Engineer: How does a binder cover exposed leucine, isoleucine and phenylalanine side chains while accommodating the charged residues around them? That is the problem at this site on a DUF4440 domain-containing protein from Bacteroidota.

The target sequence is: MRKIIWQLVLIATLTTGSISCLSAQENNLKDVESEIIEVSEKEINAFKNGDCETLDGFIDENATLYLNGRKAPNKNILIGFCNQIERPFEKPSFVGMEYLPISDSSAYVIRTMEFSKNEKVYKKEIVTKIWFKGSSGWKIVHLHSTITKL

The starting minibinder, 70 residues long, is: DELKDYFLFLFELLNSVFDDVDEDDMLDEFEENKEELEKIEKDADDEDEFLKRLFKKVKKLYKEALRRKK

Predicted structure:
């Protein structure tokens, strides 16, 4: 009886502690997820609408930017593209978003887009953005876009 | 060559939004226009002006490449 009582108390203590720790971790990551969803949508809309100053504010000065394995010289090339590109952009036939918190101050976002002609997908784009929260808020520190033609 | 890297990256950006120019055509456009692109780089007062002029030229070359493909 006493040996069994000790084992149940130990198990309950560890289980309770683990549940409380996991619950606090889950709530903190949900807060980060809500924040990253908000800033990600603002950044996407800034680019879409030609608000290139707002877009620039979401990109870290030292961000690494890649397209199909080709590295951008610096972020200013993306801002220059934002200022010069004609709109509206081609509308994707599918958009998927994955928001993946890593810590209190880091997350990554994966956007998958499909583009169709005559109900057939002819192009896919997968964009991975790594976000870091610093003293000035959330900023993209890494972006890689992979475009696949089908 | 840094200028080539700028050029090819901008072409890739245009391909991401619009239709398709393959890499061999991109490289041909760069080599055919290399002297003008070098002049844009030389004549620009700062990086912002350089990128504005470069993008304008690349967009024109991209549209010409698309037209020739059709």
């Amino acid at each position: 009886m006493r040996k069994i009582i000790w084992q149940l108390v130990l198990i309950a203590t560890l289980t309770t502690g683990s549940i409380s720790c996991l619950s606090a971790q889950e709530n903190n990551l949900k807060d980060v997820e809500s924040e990253i969803i908000e800033v990600s949508e603002k950044e996407i809309n800034a680019f879409k609408n030609g608000d290139c100053e707002t877009l620039d504010g979401f990109i870290d000065e030292n961000a690494t930017l890649y397209l199909n394995g080709r590295k951008a010289p610096n972020k200013n090339i993306l801002i220059g593209f934002c200022n010069q590109i004609e709109r509206p952009f081609e509308k994707p036939s599918f958009v998927g978003m994955e928001y993946l918190p890593i810590s209190d101050s880091s997350a990554y976002v994966i956007r998958t887009m499909e583009f169709s002609k005559n109900e057939k997908v002819y192009k896919k784009e997968i964009v991975t953005k790594i976000w870091f929260k610093g003293s000035s808020g959330w900023k993209i520190v890494h972006l890689h876009s992979t475009i696949t033609k089908l | 060559d840094e200028l080539k890297d700028y050029f090819l990256f901008l072409f890739e950006l245009l391909n991401s939004v619009f239709d398709d120019v393959d890499e061999d055509d991109m490289l041909d456009e760069f080599e055919e226009n290399k002297e003008e692109l070098e002049k844009i780089e030389k004549d620009a007062d700062d990086e912002d002006e350089f990128l504005k002029r470069l993008f304008k030229k690349v967009k024109k070359l991209y549209k010409e490449a698309l037209r020739r493909k059709k």

Analyst: Every structure and outcome here is computed, and none is confirmed by experiment. The binder's first helix lies across target Leu67, Ile77 and Phe81, the following loop reaches target lysines, and its third helix meets the target helix bearing Ile77 and Gln84. Each trial is compared with the incumbent, the best design so far.

Engineer: Is binding gained or reduced with the binder edits Leu8Thr, Phe9Ile, Leu13Met and Glu47Ala?

Analyst: Neither; predicted binding is about unchanged, so the starting design stays. Ile9 keeps target Ile77 but loses Leu67 and Lys71, Met13 trades target Leu67 for Leu78, and Ala47 drops the hydrogen bond to target Asn74. The contacts don't explain why these losses are tolerated.

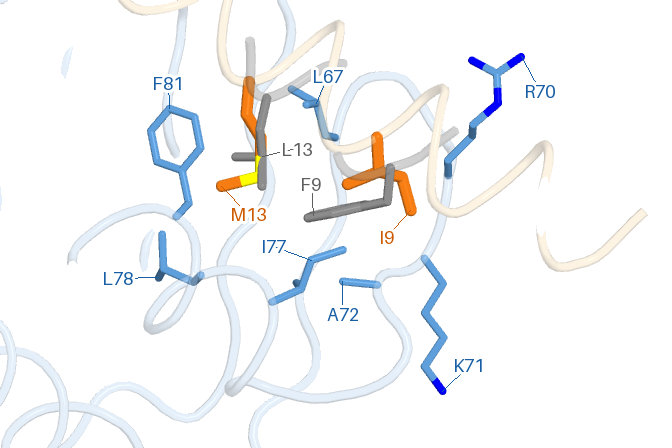
Phe9Ile and Leu13Met, with old side chains gray and new ones orange, beside target Leu67, Ile77 and Phe81 in blue. Here and below, any dashes link polar atoms that lie close in one sampled model; the discussion ignores those that don't recur across predictions.

Engineer: Does a variant with Tyr6Phe, Val17Asn, Glu47Val and Leu51Arg gain or lose affinity?

Analyst: It loses a great deal of predicted affinity, and no reliable bound arrangement emerges. In the incumbent, Val17 touches target Phe81 and Phe89, and Leu51 touches target Ile77. Polar replacements may suit that greasy surface poorly, but no edit is isolated.

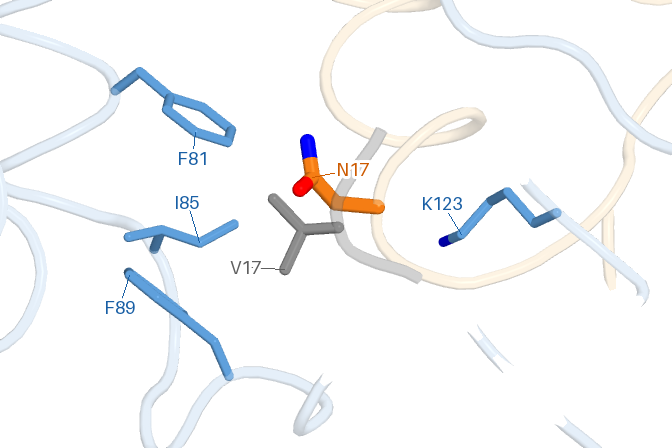
Val17Asn with target Phe81, Ile85 and Phe89.

Engineer: Consider Phe9Tyr, Leu10Trp, Leu13Ser and Glu47Asp. Do they raise, lower or preserve binding?

Analyst: They lower predicted binding sharply, leaving the binder's placement uncertain. Serine probably cannot cover target Leu67 and Phe81 as Leu13 does, and the larger side chains at 9 and 10 might crowd target Ile77.

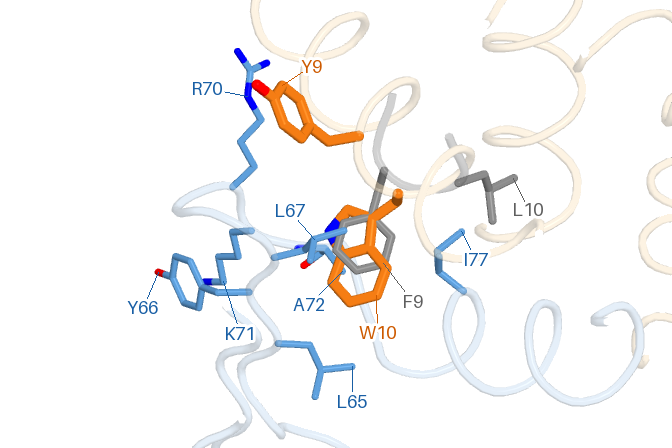
Phe9Tyr and Leu10Trp with target Leu67, Arg70 and Ile77.

Engineer: Are Val17Trp and Lys52His predicted to strengthen or weaken binding?

Analyst: Neither; predicted binding stays about the same. Trp17 adds target Phe47 to the rings valine touches, and His52 hydrogen-bonds to target Gln84. Binder Asp19 loses its salt bridge to target Lys117, perhaps offsetting those gains.

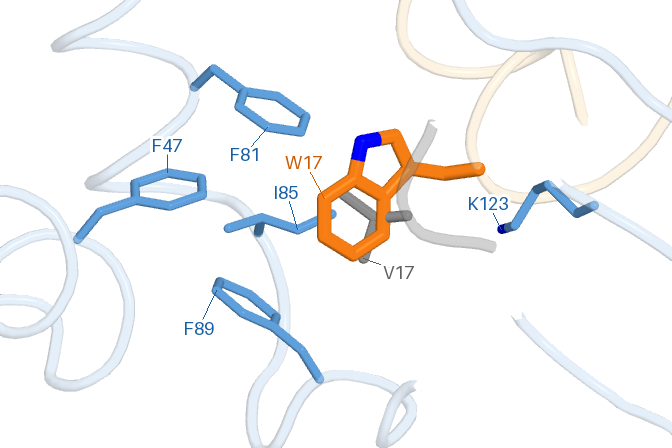
Val17Trp with target Phe47, Phe81 and Phe89.

Engineer: Glu12Leu with Asp19Pro: good idea or bad idea for binding?

Analyst: Good idea; predicted affinity rises greatly, and this becomes the incumbent. In the first helix, Leu12 gives up a hydrogen bond to target Asn68 but rests against target Leu67, Asn68 and Arg70. In the loop, Pro19 exchanges the salt bridge to target Lys117 for contact with Glu90. Leucine plausibly covers nonpolar surface better while proline restrains the loop, though this trial cannot divide the credit.

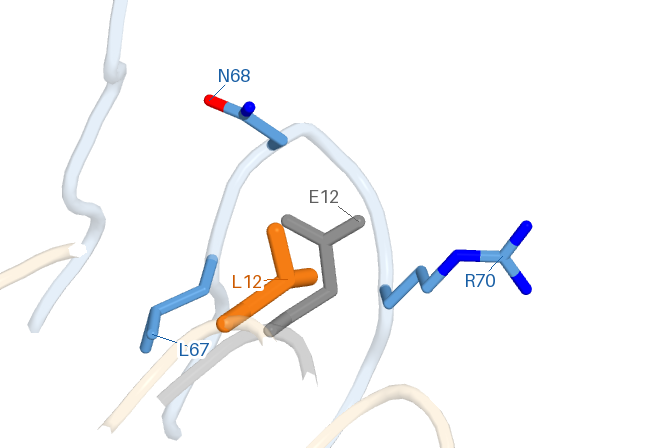
Glu12Leu with target Leu67, Asn68 and Arg70.

Engineer: Is binding gained or reduced with Phe18Tyr, Glu23Asp, Leu51Trp and Lys63Tyr?

Analyst: Neither; computed binding is essentially level, and the incumbent stays. Tyr18 keeps target Ile85 and hydrogen-bonds to the Glu86 backbone, while Trp51 adds target Pro73. Against that, Tyr63 replaces a salt bridge to target Glu86 with a hydrogen bond, and the first helix loses some packing. Asp23 switches its salt bridge from target Arg70 to Lys149.

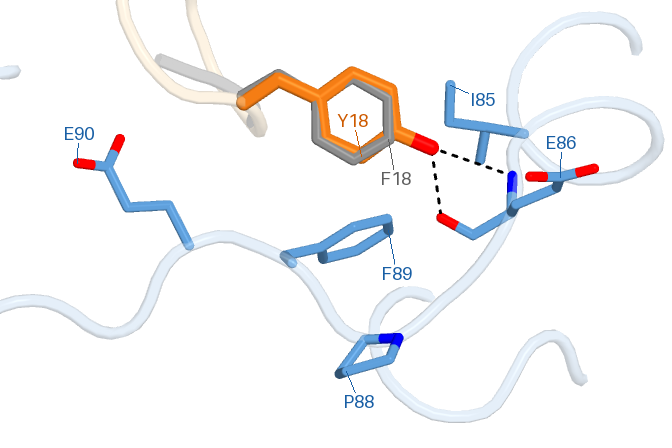
Phe18Tyr with target Ile85, Glu86 and Phe89.

Engineer: Does combining Phe9Met, Leu14Phe, Glu23Asp and Glu47Ala gain or lose affinity?

Analyst: It loses predicted affinity. Met9 no longer reaches target Tyr66 and Ala47 leaves target Asn74, although Phe14 adds target Ile85. Both losses also occur in neutral trials, so the cause is unclear.

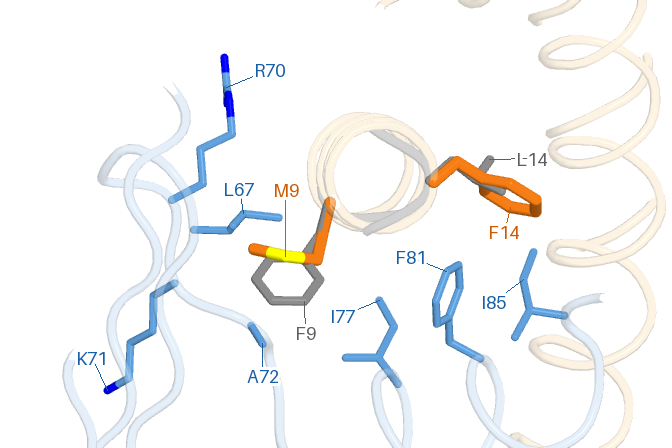
Phe9Met and Leu14Phe with target Leu67, Ile77, Phe81 and Ile85.

Engineer: Consider Asn15Val. Does it raise, lower or preserve binding?

Analyst: It raises predicted binding and is carried forward. This first-helix position keeps its backbone hydrogen bond to target Lys123 and now also touches Ile147 on a target strand. A compact hydrocarbon probably matches that isoleucine better than a polar amide does.

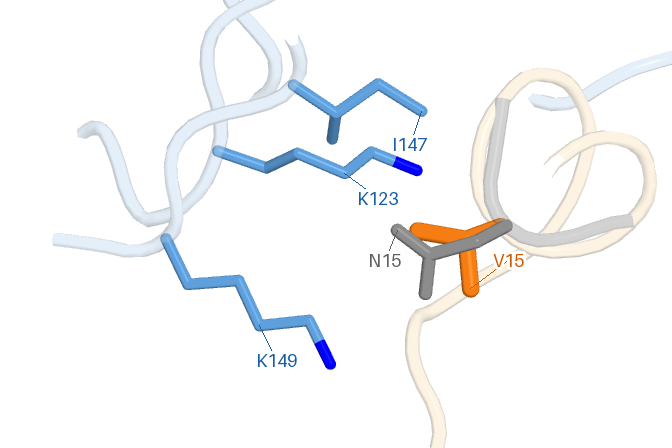
Asn15Val with target Lys123, Ile147 and Lys149.

Engineer: Are Leu12Tyr, Val15Ala, Phe55Tyr and Lys63Arg predicted to strengthen or weaken binding?

Analyst: They are predicted to weaken it greatly. Ala15 loses target Ile147, which Tyr12 now reaches, while Tyr55 and Arg63 keep their predecessors' partners. Removing valine's packing may matter, as may placing hydroxyls near nonpolar surface, but the effects are entangled.

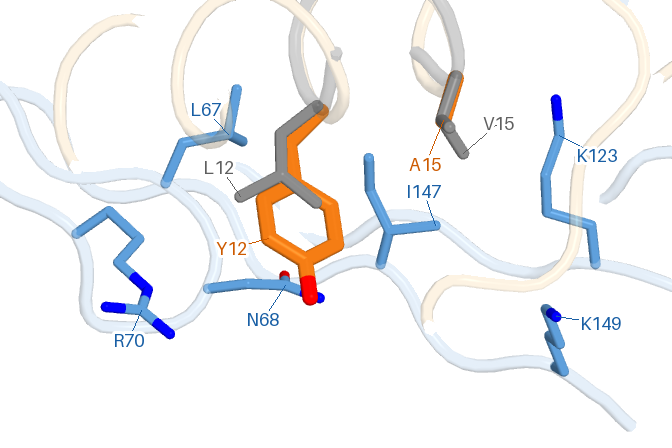
Leu12Tyr and Val15Ala with target Leu67, Arg70 and Ile147.

Engineer: Leu12Ala, Val17Ile, Glu23Lys and Leu51Glu: good idea or bad?

Analyst: Bad idea; predicted binding drops steeply, with no dependable complex to inspect. Judging from the old contacts, Ala12 may uncover target Leu67, Glu51 may put a charge against target Ile77, and Lys23 may be repelled by target Arg70 and Lys149.

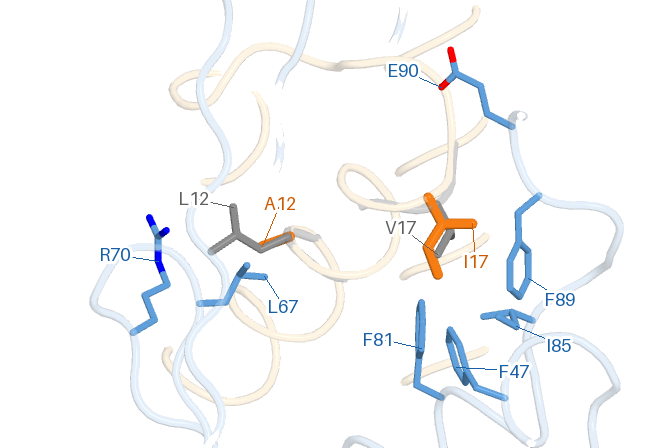
Val17Ile and Leu12Ala with target Leu67, Arg70, Phe81 and Phe89.

Engineer: Is binding gained or reduced with Pro19Val and Lys52Thr?

Analyst: Reduced, in the prediction. Val19 only grazes target Glu90, where proline sits snugly, while Thr52 maintains contact with target Gln84. That makes the loop edit the likelier cause.

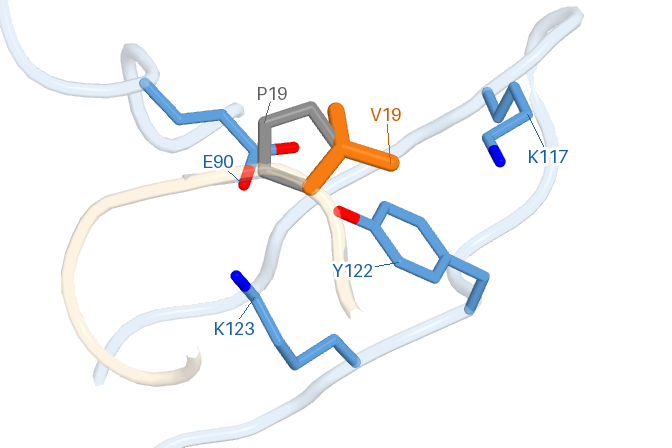
Pro19Val with target Glu90, Lys117 and Tyr122.

Engineer: Does the variant with Leu13His and Phe18Met gain or lose affinity against the incumbent?

Analyst: It loses much of its predicted affinity. His13 adds target Leu78, but sets a polar ring against target Leu67 and Phe81. Met18 loses phenylalanine's contacts with target Ile85 and Glu86, and binder Pro19 slips off target Glu90. Either edit could be costly.

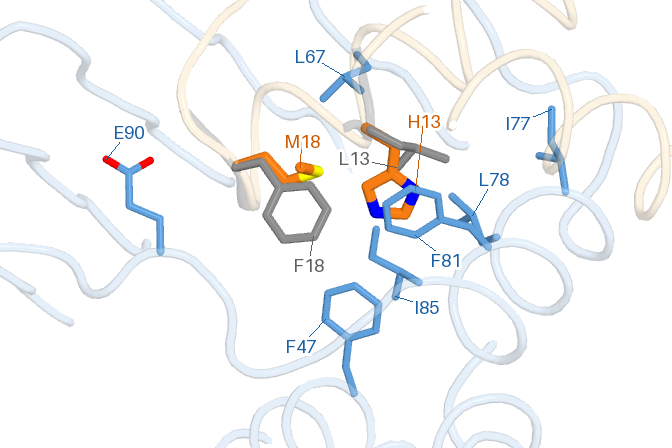
Phe18Met and Leu13His with target Leu67, Leu78, Phe81 and Ile85.

Engineer: Consider Leu10Gln with Val17Ser. Do they raise, lower or preserve binding?

Analyst: They roughly preserve predicted binding and are not kept. Gln10 still meets target Ile77. Ser17 loses target Phe47 and Phe81 but retains Phe89 and a backbone hydrogen bond to Glu90. New contacts, including binder Asp48 with target Asn76, may compensate. Neither position appears strictly to need a hydrophobic residue.

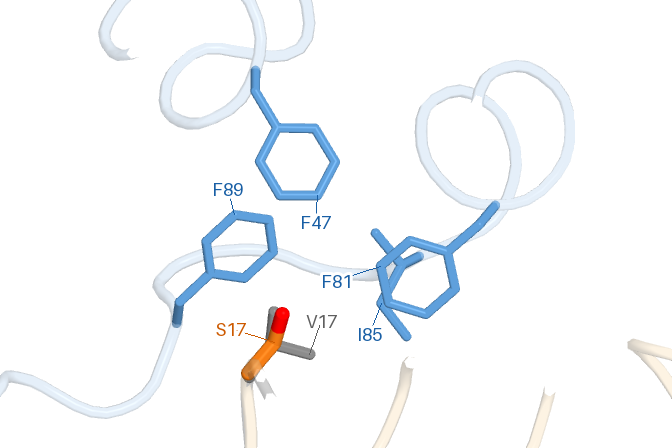
Val17Ser with target Phe47, Phe81 and Phe89.

Engineer: Are Leu8Ile, Leu10Met, Val17Thr and Glu47Leu expected to strengthen or weaken binding?

Analyst: They are expected to weaken it greatly. Ile8 and Met10 keep their partners, Thr17 loses target Phe47, and Leu47 trades the hydrogen bond to target Asn74 for contact with Pro73. Binder Leu12, Phe18 and Pro19 also shed contacts, yet nothing clearly accounts for so large a fall.

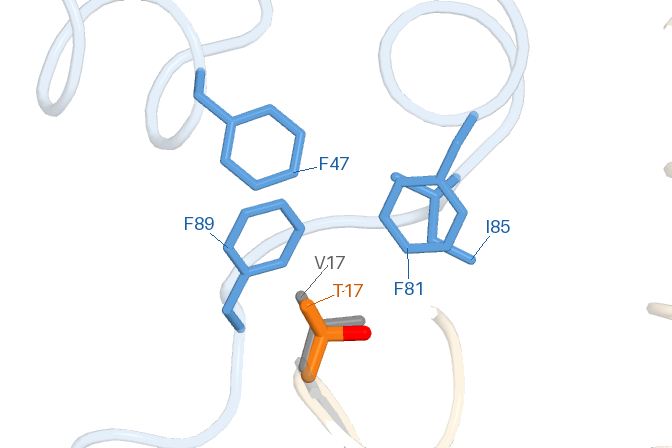
Val17Thr with target Phe47, Phe81 and Phe89.

Engineer: Leu10Met alone: good idea or bad?

Analyst: Neither, really; predicted binding holds steady, and the incumbent stays. Methionine lies against target Ile77 as leucine does, so this edit alone is unlikely to explain the previous result.

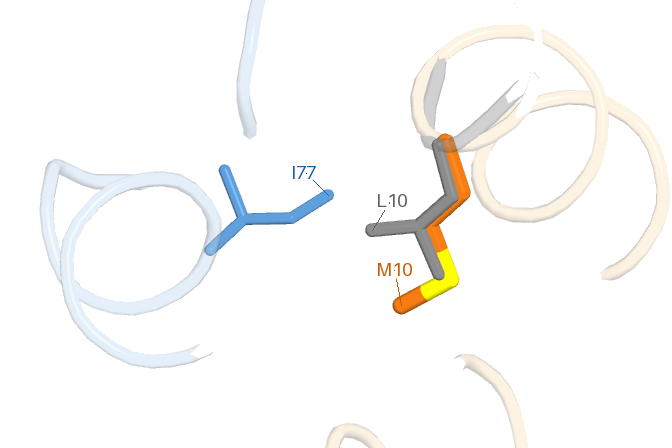
Leu10Met with target Ile77.

Engineer: Is binding gained or reduced with Pro19Ala?

Analyst: Greatly reduced, by prediction. Alanine scarcely reaches target Glu90, and here the substitution is isolated. Since valine also loosens that contact, proline's ring probably supplies both fit and a backbone restraint that neither replacement offers.

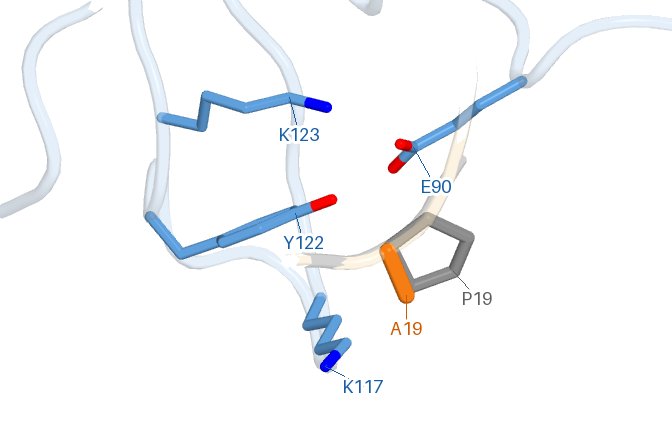
Pro19Ala with target Glu90 and Tyr122.

Engineer: Does a variant with Leu8Met, Val17Glu, Leu51Gln and Phe55Tyr gain or lose affinity?

Analyst: It loses heavily in computed affinity. Met8 stays on target Arg70, but Glu17 leaves the target's phenylalanines, Gln51 only brushes target Asn76 and Ile77, and Tyr55 loses target Ile85. The cost of stripping water from charged and polar groups could explain this retreat.

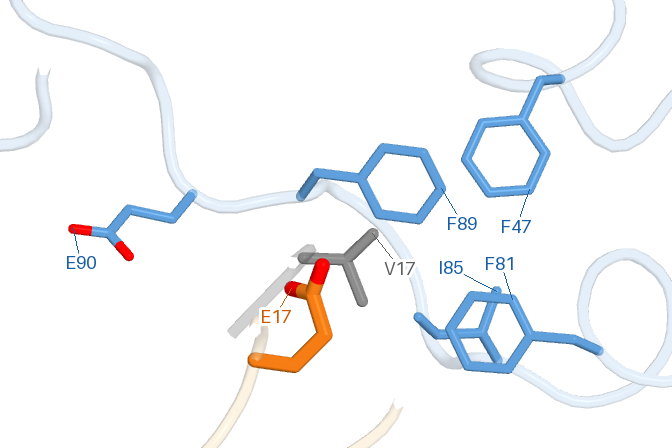
Val17Glu with target Phe47, Phe81, Ile85 and Phe89.

Engineer: Consider Phe18Leu with Asp20Gly. Do they raise, lower or preserve binding?

Analyst: They lower predicted binding. Leu18 keeps the backbone hydrogen bond to target Lys123 but, like methionine, loses target Ile85 and Glu86. Gly20 gives up the salt bridge to target Lys149 and most contact with Tyr122, and may also slacken the loop.

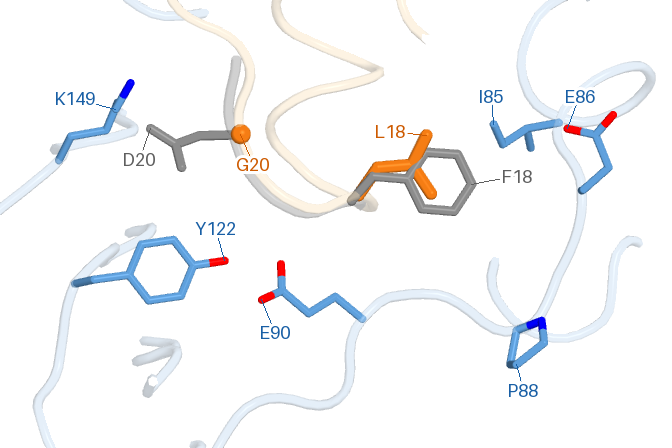
Phe18Leu and Asp20Gly with target Ile85, Glu86, Tyr122 and Lys149.

Engineer: Are Leu8Met, Ser16Gln, Asp20Pro and Leu51Ile predicted to strengthen or weaken binding?

Analyst: They are predicted to strengthen it, and all are kept. Where serine hardly reaches the target, Gln16 lies against target Leu67 and Ile147 and hydrogen-bonds to Glu125. Pro20 stays against target Tyr122 and Lys149 without the salt bridge, while Met8 and Ile51 retain their partners. Glutamine's reach and a stiffer loop are plausible reasons, though neither is isolated.

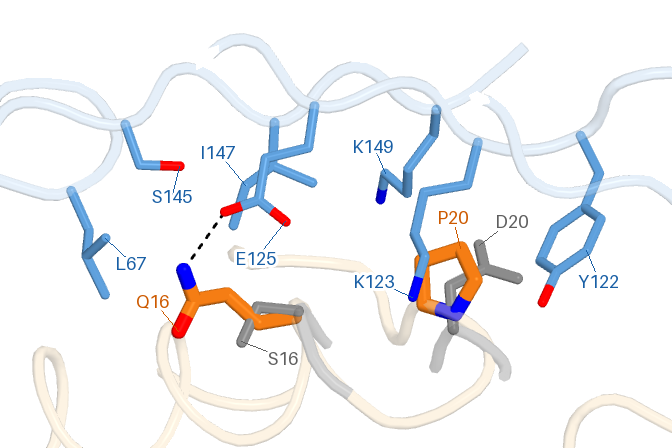
Ser16Gln and Asp20Pro with target Leu67, Tyr122, Glu125, Ile147 and Lys149.

Engineer: Which design is best overall?

Analyst: This last incumbent, which is predicted to bind far better than the start, with a confidently modelled interface. It carries Leu8Met, Glu12Leu, Asn15Val, Ser16Gln, Asp19Pro, Asp20Pro and Leu51Ile.

Its sequence is: DELKDYFMFLFLLLVQVFPPVDEDDMLDEFEENKEELEKIEKDADDEDEFIKRLFKKVKKLYKEALRRKK

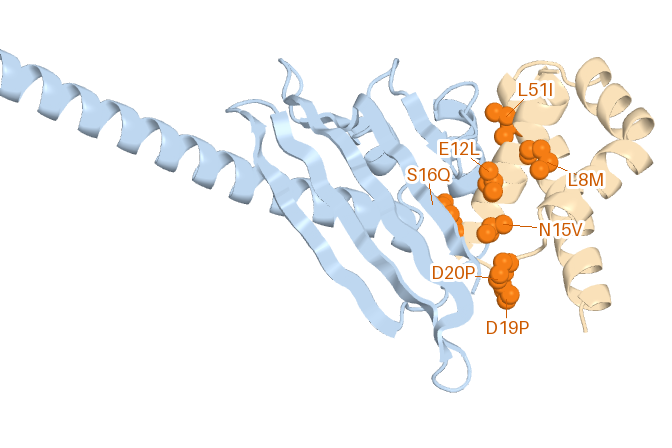
The final complex, with the target pale blue, the binder pale orange and side chains that differ from the start as orange spheres.

Engineer: What does this target want from a binder?

Analyst: The predictions favor a largely nonpolar first helix, with Phe9, Leu12 and Leu13 covering the patch around target Leu67, Val15 on target Ile147, and Gln16 reaching target Glu125. In the binder's loop, they favor an aromatic ring at 18 against target Ile85 and proline at 19, with proline also fitting at 20. On the third helix, hydrophobic residues at 51 and 55 cover target Ile77 and Phe81, while Lys59 and Lys63 pair with target Glu86.

Val15 and Pro19 have the clearest support, because single edits isolate them. Binder positions 10 and 17 allow some variety. More tentatively, since the evidence comes from combined edits, the predictions favor avoiding polar residues at 13 and 51, alanine or tyrosine at 12, negative charge at 17, nonaromatic residues at 18 and tyrosine at 55.